# Mutating an antibody Fv against a Lachnospiraceae divergent AAA domain protein

Target sequence: MPINADNLSKSADKVSKNADNLSAQYRLILNYVKENKKITSHQAELLLKVKQRRAREILSKMTQSGMLKKQGAYRSTIYVMNDRM

Starting Fv, numbered sequentially along each chain: VH: DVQLVESGGGLVQPGGSLRLSCTVSGISLSSTDMTWVRQAPGKGLEYIGYISTGGSTYYADSVKGRFTISKDTSKNTVYLQMNSLRAEDTAVYYCARQLEGMYATPLWGQGTLVTVSS VL: DIQMTQSPSTLSASVGDRVTITCQSSQNLGDSNYLSWYQQKPGKAPKLLIYWADFPLSGVPSRFSGSGSGTEFTLTISSLQPDDFATYYCAGARSTPLVTFGQGTKLEIK

The two are predicted to dock like this:
Amino acid sequence: MPINADNLSKSADKVSKNADNLSAQYRLILNYVKENKKITSHQAELLLKVKQRRAREILSKMTQSGMLKKQGAYRSTIYVMNDRM
Amino acid sequence: DVQLVESGGGLVQPGGSLRLSCTVSGISLSSTDMTWVRQAPGKGLEYIGYISTGGSTYYADSVKGRFTISKDTSKNTVYLQMNSLRAEDTAVYYCARQLEGMYATPLWGQGTLVTVSS
Amino acid sequence: DIQMTQSPSTLSASVGDRVTITCQSSQNLGDSNYLSWYQQKPGKAPKLLIYWADFPLSGVPSRFSGSGSGTEFTLTISSLQPDDFATYYCAGARSTPLVTFGQGTKLEIK
């Protein structure tokens, strides 16, 4: 008996919603950086309406993935487009 | 820089098994999703499987039950175990990064050829 | 399961031409538009050009643009260059991390 497509669809919808939320956040940040050349973690907090820890997590994921490049340190940290993604 | 290098391809008889490796450098395997895509000679691309950062796997119907994706984060390597091989599995096999939130693969390895023939 | 249908299968064009390749999905891909475009040259791995239907990867020449939503998507090359002769694939996803590639469009020199 084949696996019911409705059961697979229900589980897949939960995975898709998590990915959709992340996709929307990445798109907002990338559009911001394209227009403004850079973004800080504070600007990401405001843009995404999330707390500082979450904003830093998202920027870290984007840097590890190669979407962004981190420059500077501590309070001078900025994130720019990564030309080598 | 991030690099992906496949290895382990070769000639194998129908019904046989083969394990491919994809060694990742420049990033930790714990921070990226990985996918396998194949291309039969002269044919198009076929997405065959995926492994998440957390180790969850998904497979295309054409390989489900015969292929298994796994990883060893200490070696920064993803594996494709291929069992019960058929002639139609003959292809170049690529590993690639898949980015969460994109369902797209910005970085690919060079590919490794698997030939399934008597 | 999603099926992706590209047209045309083969396209002959000259340097300087504006070319358009279409990709049609059997299912609406939703608001996230998980549709991507790849370029592949013989003997080489594919290169991602565009994701989210219309978002170019950093470093992709500006002559490449994507558009569309739902079920119909388009890759446009505004002024074809010699380096652009290749095979192009779309890939779509809806609700799983598994994607489906279109069958490809071979762009040849006229």

No binding was measured, and every structure and outcome here is a computed prediction.

## 1. VH I27L + S31V

The I27L + S31V mutant's predicted affinity for the target was maintained. Both CDR-H1 residues originally grazed target Gln64. Leu27 did the same, while Val31 settled more firmly against it. That extra nonpolar contact with a polar side chain apparently added little, and the starting Fv remained the best design so far.

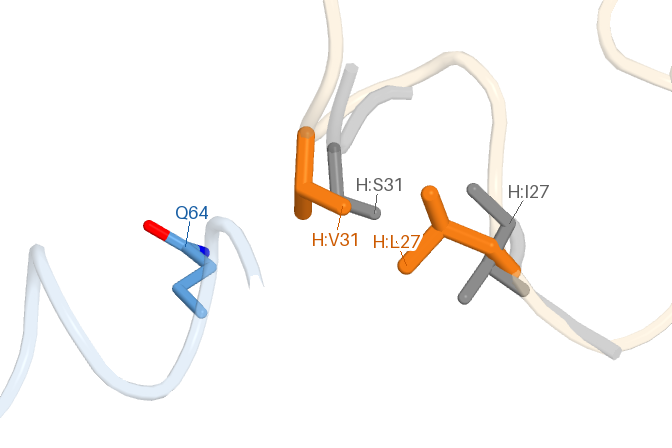
VH S31V and I27L near target Gln64, with the old binder laid onto the new pose, old side chains in gray, new ones in orange and target residues in blue. Dashes in these pictures mark polar contacts in a single prediction; the text goes by what most predictions agree on, which may be fewer bonds.

## 2. VH Y103L + VL Y34R

With Y103L + Y34R, modelled binding was essentially unaffected. In CDR-L1, VL Tyr34 had hydrogen-bonded to target Asp20 and the Ala19 backbone while resting against Asp20 and Ser23. Arg34 instead formed a salt bridge with Asp20 and hydrogen bonds to target Ser16, plausibly an even trade. In CDR-H3, VH Leu103 lost the tyrosine's faint contact with Ala19. Neither mutation was kept.

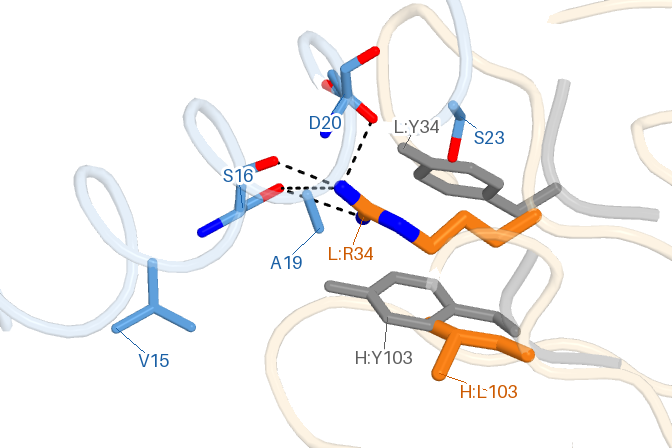
VL Y34R and VH Y103L with target Val15, Ser16, Ala19, Asp20 and Ser23.

## 3. VH Y58H + G101E + VL F55P + P56V

When Y58H + G101E + F55P + P56V was applied, predicted binding went down. In CDR-H3, VH Gly101 had offered only a backbone hydrogen bond to target Ser23, whereas Glu101 lay against Leu22, Ser23 and Tyr26. In CDR-H2, VH His58 newly brushed target Leu8.

In CDR-L2, VL Pro55 lost the phenylalanine's contacts with target Leu30 and Lys34, and Val56 lost a slight one with Lys34. The Fv also moved on the target. Removing the aromatic ring or putting a charge beside Leu22 could each have been costly, but the effects could not be separated. The mutant was dropped.

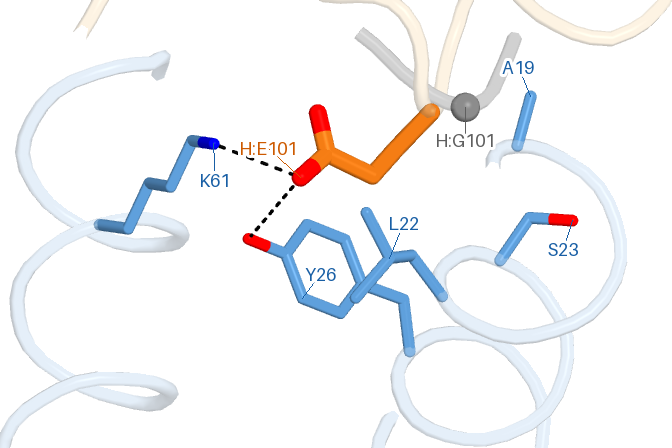
VH G101E with target Ala19, Leu22, Ser23, Tyr26 and Lys61.

## 4. VL W52K + S58R + S95K + P97M

The predicted affinity of the W52K + S58R + S95K + P97M mutant decreased sharply. No reliable binding mode emerged, so only the old contacts could be read. In CDR-L2, VL Trp52 had covered target Tyr26, Arg27 and Leu30 and hydrogen-bonded to Ser23, and VL Ser58 had bonded to the Asn82 backbone. In CDR-L3, Ser95 and Pro97 had made little or no contact.

Losing the broad indole ring was a likely cause, although the three added positive charges may also have suited this basic target poorly. None of the mutations was kept.

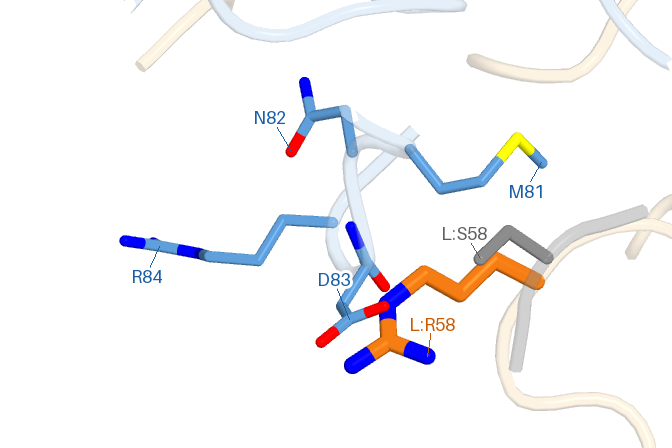
VL S58R near target Met81, Asn82, Asp83 and Arg84, with the mutant laid onto the earlier design's pose.

## 5. VL S95N

If S95N alone was applied, computed binding stayed flat. VL Ser95 had skimmed target Ser16, and the somewhat longer asparagine skimmed both Ala12 and Ser16. Neither made a firm contact, and the starting Fv was retained.

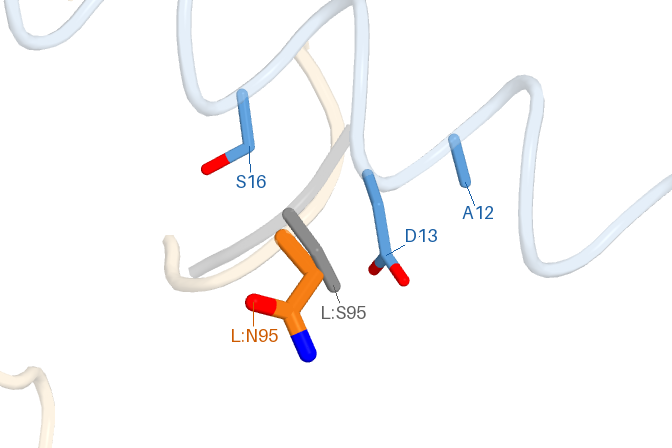
VL S95N with target Ala12, Asp13 and Ser16.

## 6. VH L99I + VL P56L

The L99I + P56L mutant's predicted affinity increased. In CDR-H3, VH Leu99 had rested against target Ser65 and Met67, while Ile99 kept only Ser65. VL Leu56 lost the proline's light touch on target Lys34.

These contacts did not explain the gain. Branching closer to the backbone at VH 99, or releasing the proline constraint in CDR-L2, may have helped the loops settle. Both mutations were carried forward in the new best design so far.

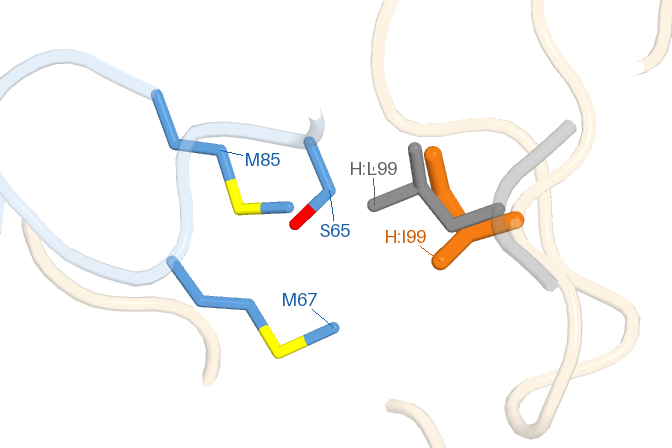
VH L99I with target Ser65, Met67 and Met85.

## 7. VH S31L + VL L57T

For S31L + L57T, expected binding was about the same. VH Leu31 only grazed target Gln64, as serine had. In CDR-L2, VL Thr57 preserved the leucine's contact with target Met85, suggesting that a smaller, partly polar side chain sufficed there. The pair was not adopted.

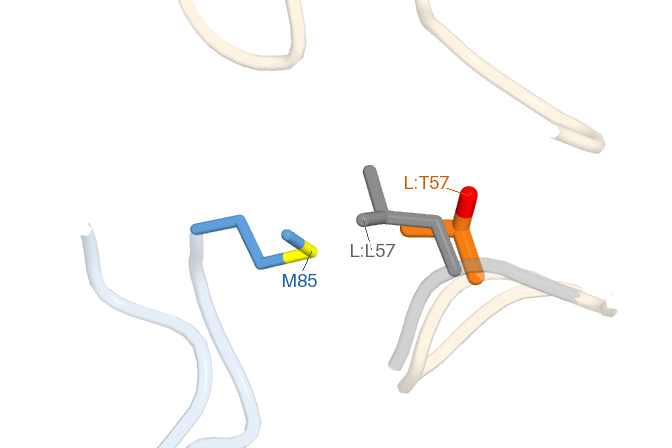
VL L57T beside target Met85.

## 8. VL P97Y

When P97Y was introduced, predicted binding went up. Neither proline nor tyrosine at this CDR-L3 position held a consistent contact with the target. The Fv did reposition, gaining a salt bridge from VH Asp1 to target Arg84 relative to its parent and losing the hydrogen bond from VL Ser58 to the Asn82 backbone. The benefit therefore seemed indirect, perhaps arising from a change in loop shape. This mutant became the best design so far.

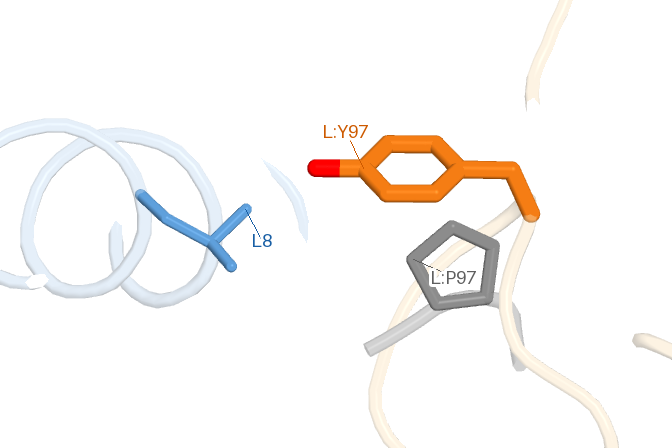
VL P97Y with target Leu8.

## 9. VL T96Y

The T96Y mutant's modelled affinity was maintained. In CDR-L3, VL Thr96 had just reached target Val15, and the larger tyrosine lay properly against it. VH Ser31 also gained a hydrogen bond to target Gln64. These additions brought no clear advantage, so the mutant was set aside.

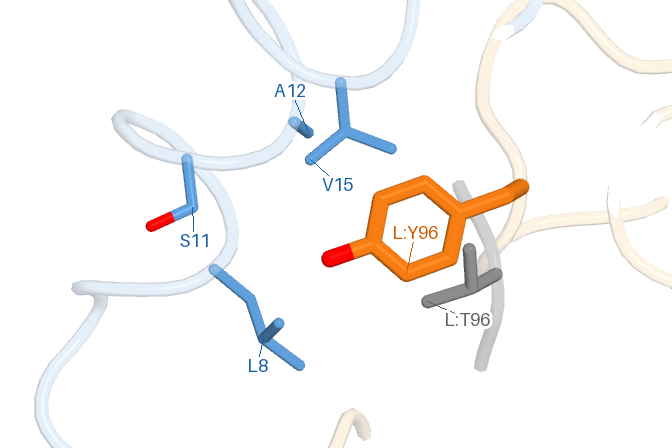
VL T96Y with target Leu8, Ser11, Ala12 and Val15.

## 10. VH T32A + G101L + VL S95T + T96Y

With T32A + G101L + S95T + T96Y, predicted binding improved. VH Leu101 kept the glycine's backbone hydrogen bond to target Ser23 and added contacts with Ala19, Leu22 and Tyr26, a largely nonpolar helical patch well suited to leucine. VH position 32, in CDR-H1, stayed clear of the target, while VL Thr95 and Tyr96 only brushed target Ala12 and Leu8, respectively.

The Fv shifted, bringing VH Tyr50, Ser56 and Tyr58 of CDR-H2 against Leu8, although VH Arg97 and Glu100 lost some contact with target Ser65 and Leu22. Filling the helical patch and enclosing Leu8 were both plausible sources of the gain, but no single mutation could be credited. All four entered the best design so far.

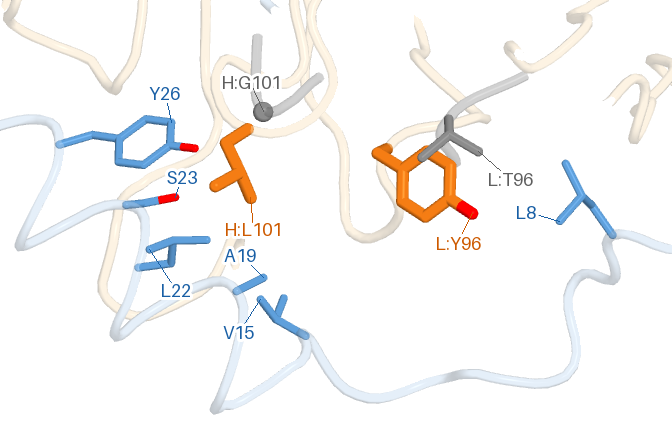
VH G101L and VL T96Y with target Leu8, Val15, Ala19, Leu22, Ser23 and Tyr26.

## 11. VL W52H

Once W52H was applied, predicted binding went down steeply. VL Trp52 had spanned target Ser23, Tyr26, Arg27, Leu30 and Met67, with a backbone hydrogen bond to Arg27. With histidine, the Fv could not be placed reliably. This lone mutation tied the loss to position 52, where a smaller, more polar ring probably could not cover the same surface. Tryptophan was retained.

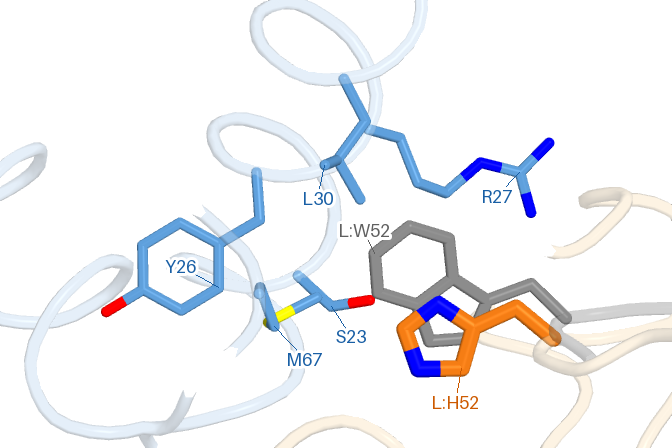
VL W52H with target Ser23, Tyr26, Arg27, Leu30 and Met67.

## 12. VH S56H + T57N + Y59E + VL F55Q

The S56H + T57N + Y59E + F55Q mutant's computed affinity decreased greatly. In CDR-H2, VH His56 lost the serine's contact with target Leu8, Asn57 lost the threonine's light contacts along the same loop, and position 59 remained out of contact. As the Fv moved, VH Tyr58 left target Leu8 and Lys10, and the salt bridge from VH Asp61 to Lys10 broke.

VL Gln55 hydrogen-bonded to target Lys34 but gave up the phenylalanine's cover of Arg27, Leu30 and Lys34. Either weakened region could have explained the result, and the mutant was discarded.

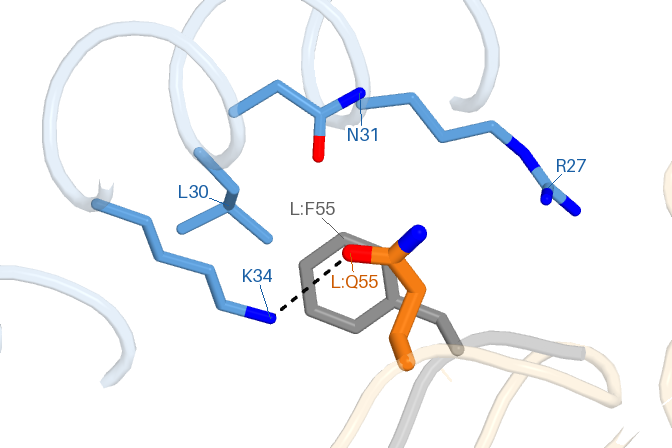
VL F55Q with target Arg27, Leu30, Asn31 and Lys34.

## 13. VH Y59L + VL Y34K

For Y59L + Y34K, predicted binding was largely unaffected. VL Lys34 replaced the tyrosine's contacts with target Val15, Ala19, Asp20 and Ser23 by a salt bridge to Asp20. As with arginine earlier, charge pairing appeared to compensate for the lost ring. VH Leu59 made a faint new contact with target Asp6. The best design so far was unchanged.

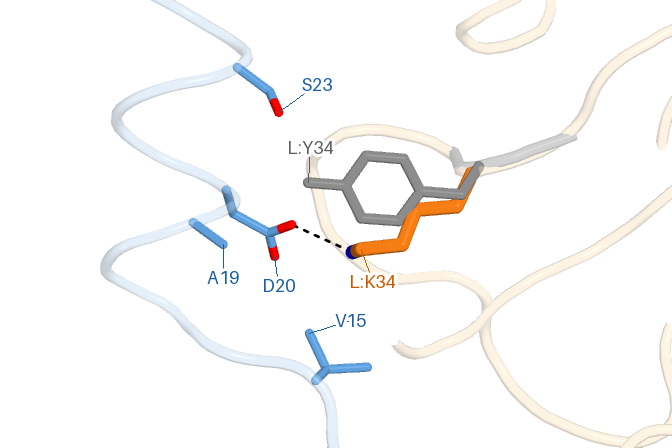
VL Y34K with target Val15, Ala19, Asp20 and Ser23.

## 14. VH T57S + R97T

When T57S + R97T was applied, expected binding fell substantially. VH Ser57 lost the threonine's light contacts with target Asn4, Asp6, Asn7 and Leu8. In CDR-H3, the much shorter VH Thr97 lacked the arginine's hydrogen bond to the target Ser65 backbone.

The Fv moved, and VH Tyr50, Ser56 and Tyr58 all came away from Leu8. Either mutation might have unseated it, and neither was kept.

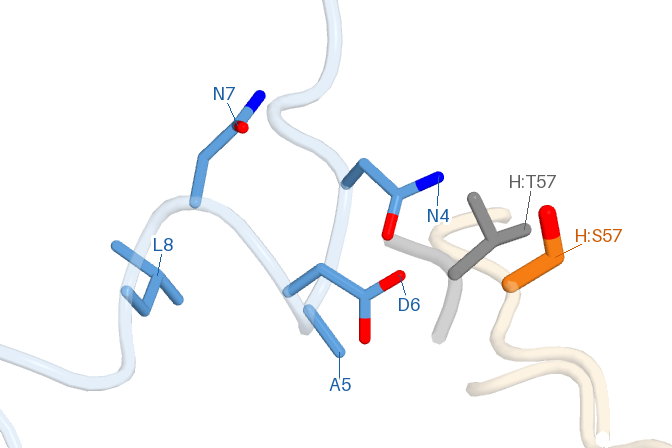
VH T57S with target Asn4, Ala5, Asp6, Asn7 and Leu8.

## 15. VH G55I + VL S32N + Y51W + F55T

The modelled affinity of the G55I + S32N + Y51W + F55T mutant decreased markedly. VL Thr55 lost all the phenylalanine's contacts with target Arg27, Leu30 and Lys34. In CDR-L1, VL Asn32 kept the hydrogen bond to the target Asp20 backbone, lost the one to its side chain and gained one to Arg27. Framework VL Trp51 grazed target Leu30 as tyrosine had.

VH position 55 touched the target neither before nor after, yet nearby VH Tyr58 and Asp61 let go of target Lys10. Isoleucine may have strained CDR-H2, adding to the probable cost of losing VL Phe55. The mutant was dropped.

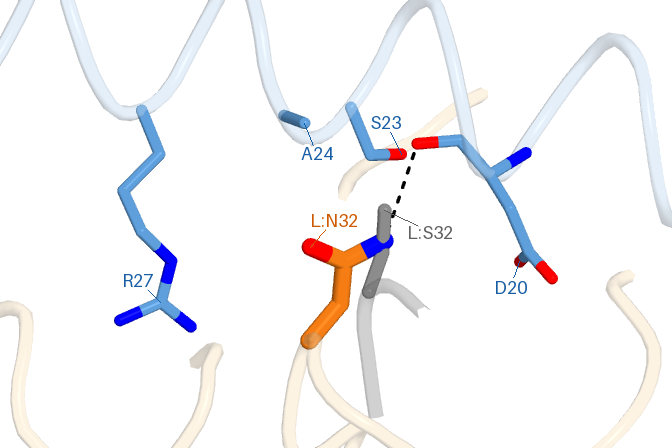
VL S32N with target Asp20, Ser23, Ala24 and Arg27.

## 16. VL D31S

With D31S, predicted binding was about unchanged. In CDR-L1, VL Asp31 had sat close to the like-charged target Asp20, and serine replaced that pairing with a hydrogen bond. The repulsion may have been mild to begin with, perhaps screened by solvent. The mutation was not adopted.

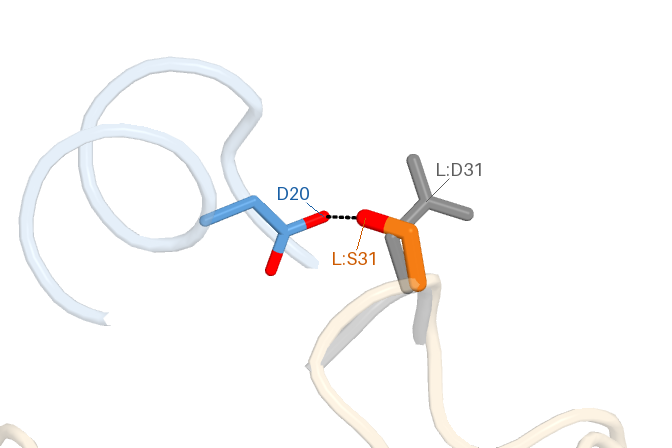
VL D31S beside target Asp20.

## 17. VH L107Y + VL S32Y + Y34N + W52V

When L107Y + S32Y + Y34N + W52V was applied, predicted binding dropped heavily. No dependable complex was obtained. VL Ser32 and Tyr34 had both hydrogen-bonded to target Asp20, VL Trp52 had covered the adjoining helix surface, and VH Leu107 in CDR-H3 had brushed target Met85. Given the W52H result, shrinking the tryptophan to valine could have been enough, though the other mutations may have contributed. None was kept.

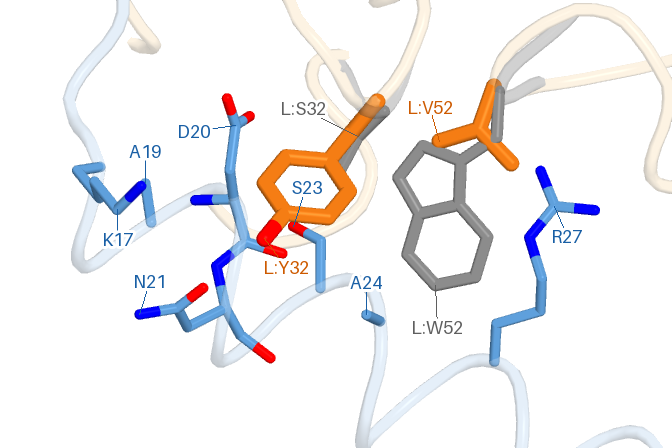
VL S32Y and W52V near target Lys17, Ala19, Asp20, Asn21, Ser23, Ala24 and Arg27, with the mutant laid onto the earlier design's pose.

## The best design and what this target favored

Mutant 10 was the best overall, carrying VH T32A + L99I + G101L and VL P56L + S95T + T96Y + P97Y. Its predicted binding was far better than that of the starting Fv, with moderate confidence in the modelled interface.

Final sequence: VH: DVQLVESGGGLVQPGGSLRLSCTVSGISLSSADMTWVRQAPGKGLEYIGYISTGGSTYYADSVKGRFTISKDTSKNTVYLQMNSLRAEDTAVYYCARQIELMYATPLWGQGTLVTVSS VL: DIQMTQSPSTLSASVGDRVTITCQSSQNLGDSNYLSWYQQKPGKAPKLLIYWADFLLSGVPSRFSGSGSGTEFTLTISSLQPDDFATYYCAGARTYYLVTFGQGTKLEIK

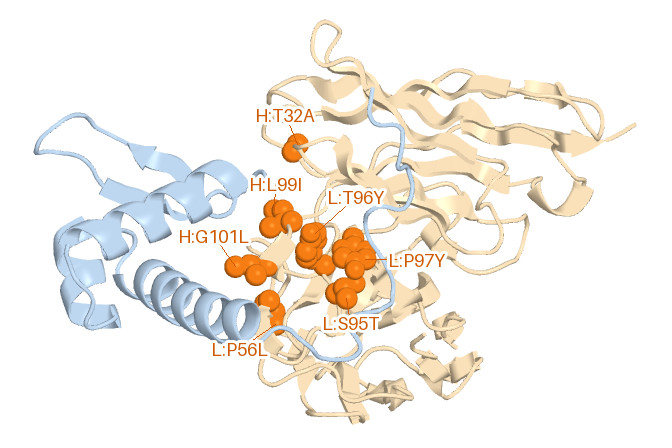
The whole final complex, with the target in pale blue, the binder in pale orange and side chains that differ from the start as orange spheres.

The predictions favored broad aromatic and nonpolar cover of the target helix running from Ala19 to Lys34. Tryptophan at VL 52 had the strongest support. Phenylalanine at VL 55 and leucine at VH 101 extended that cover, though neither was tested alone. Target Asp20 suited hydrogen-bond donors at VL 32 and 34, with arginine or lysine also tolerated at 34.

The target's Leu8 loop formed a second site, met in the final model by VH Tyr50, Ser56 and Tyr58 and by VL Tyr97, whose introduction alone had improved predicted binding. Acidic VH Asp61 and VL Asp1 paired with target Lys10. Elsewhere, the long VH Arg97 reached the Ser65 backbone, and nonpolar VH Ile99 and Met102 lay against target Met85.

The predictions argued most clearly against replacing VL Trp52 with a smaller residue. They also disfavored combinations that removed VL Phe55 or pulled CDR-H2 away from Leu8 and Lys10. Adding a peripheral contact at VH 31 or VL 96, or removing the charge at VL 31, offered little predicted benefit.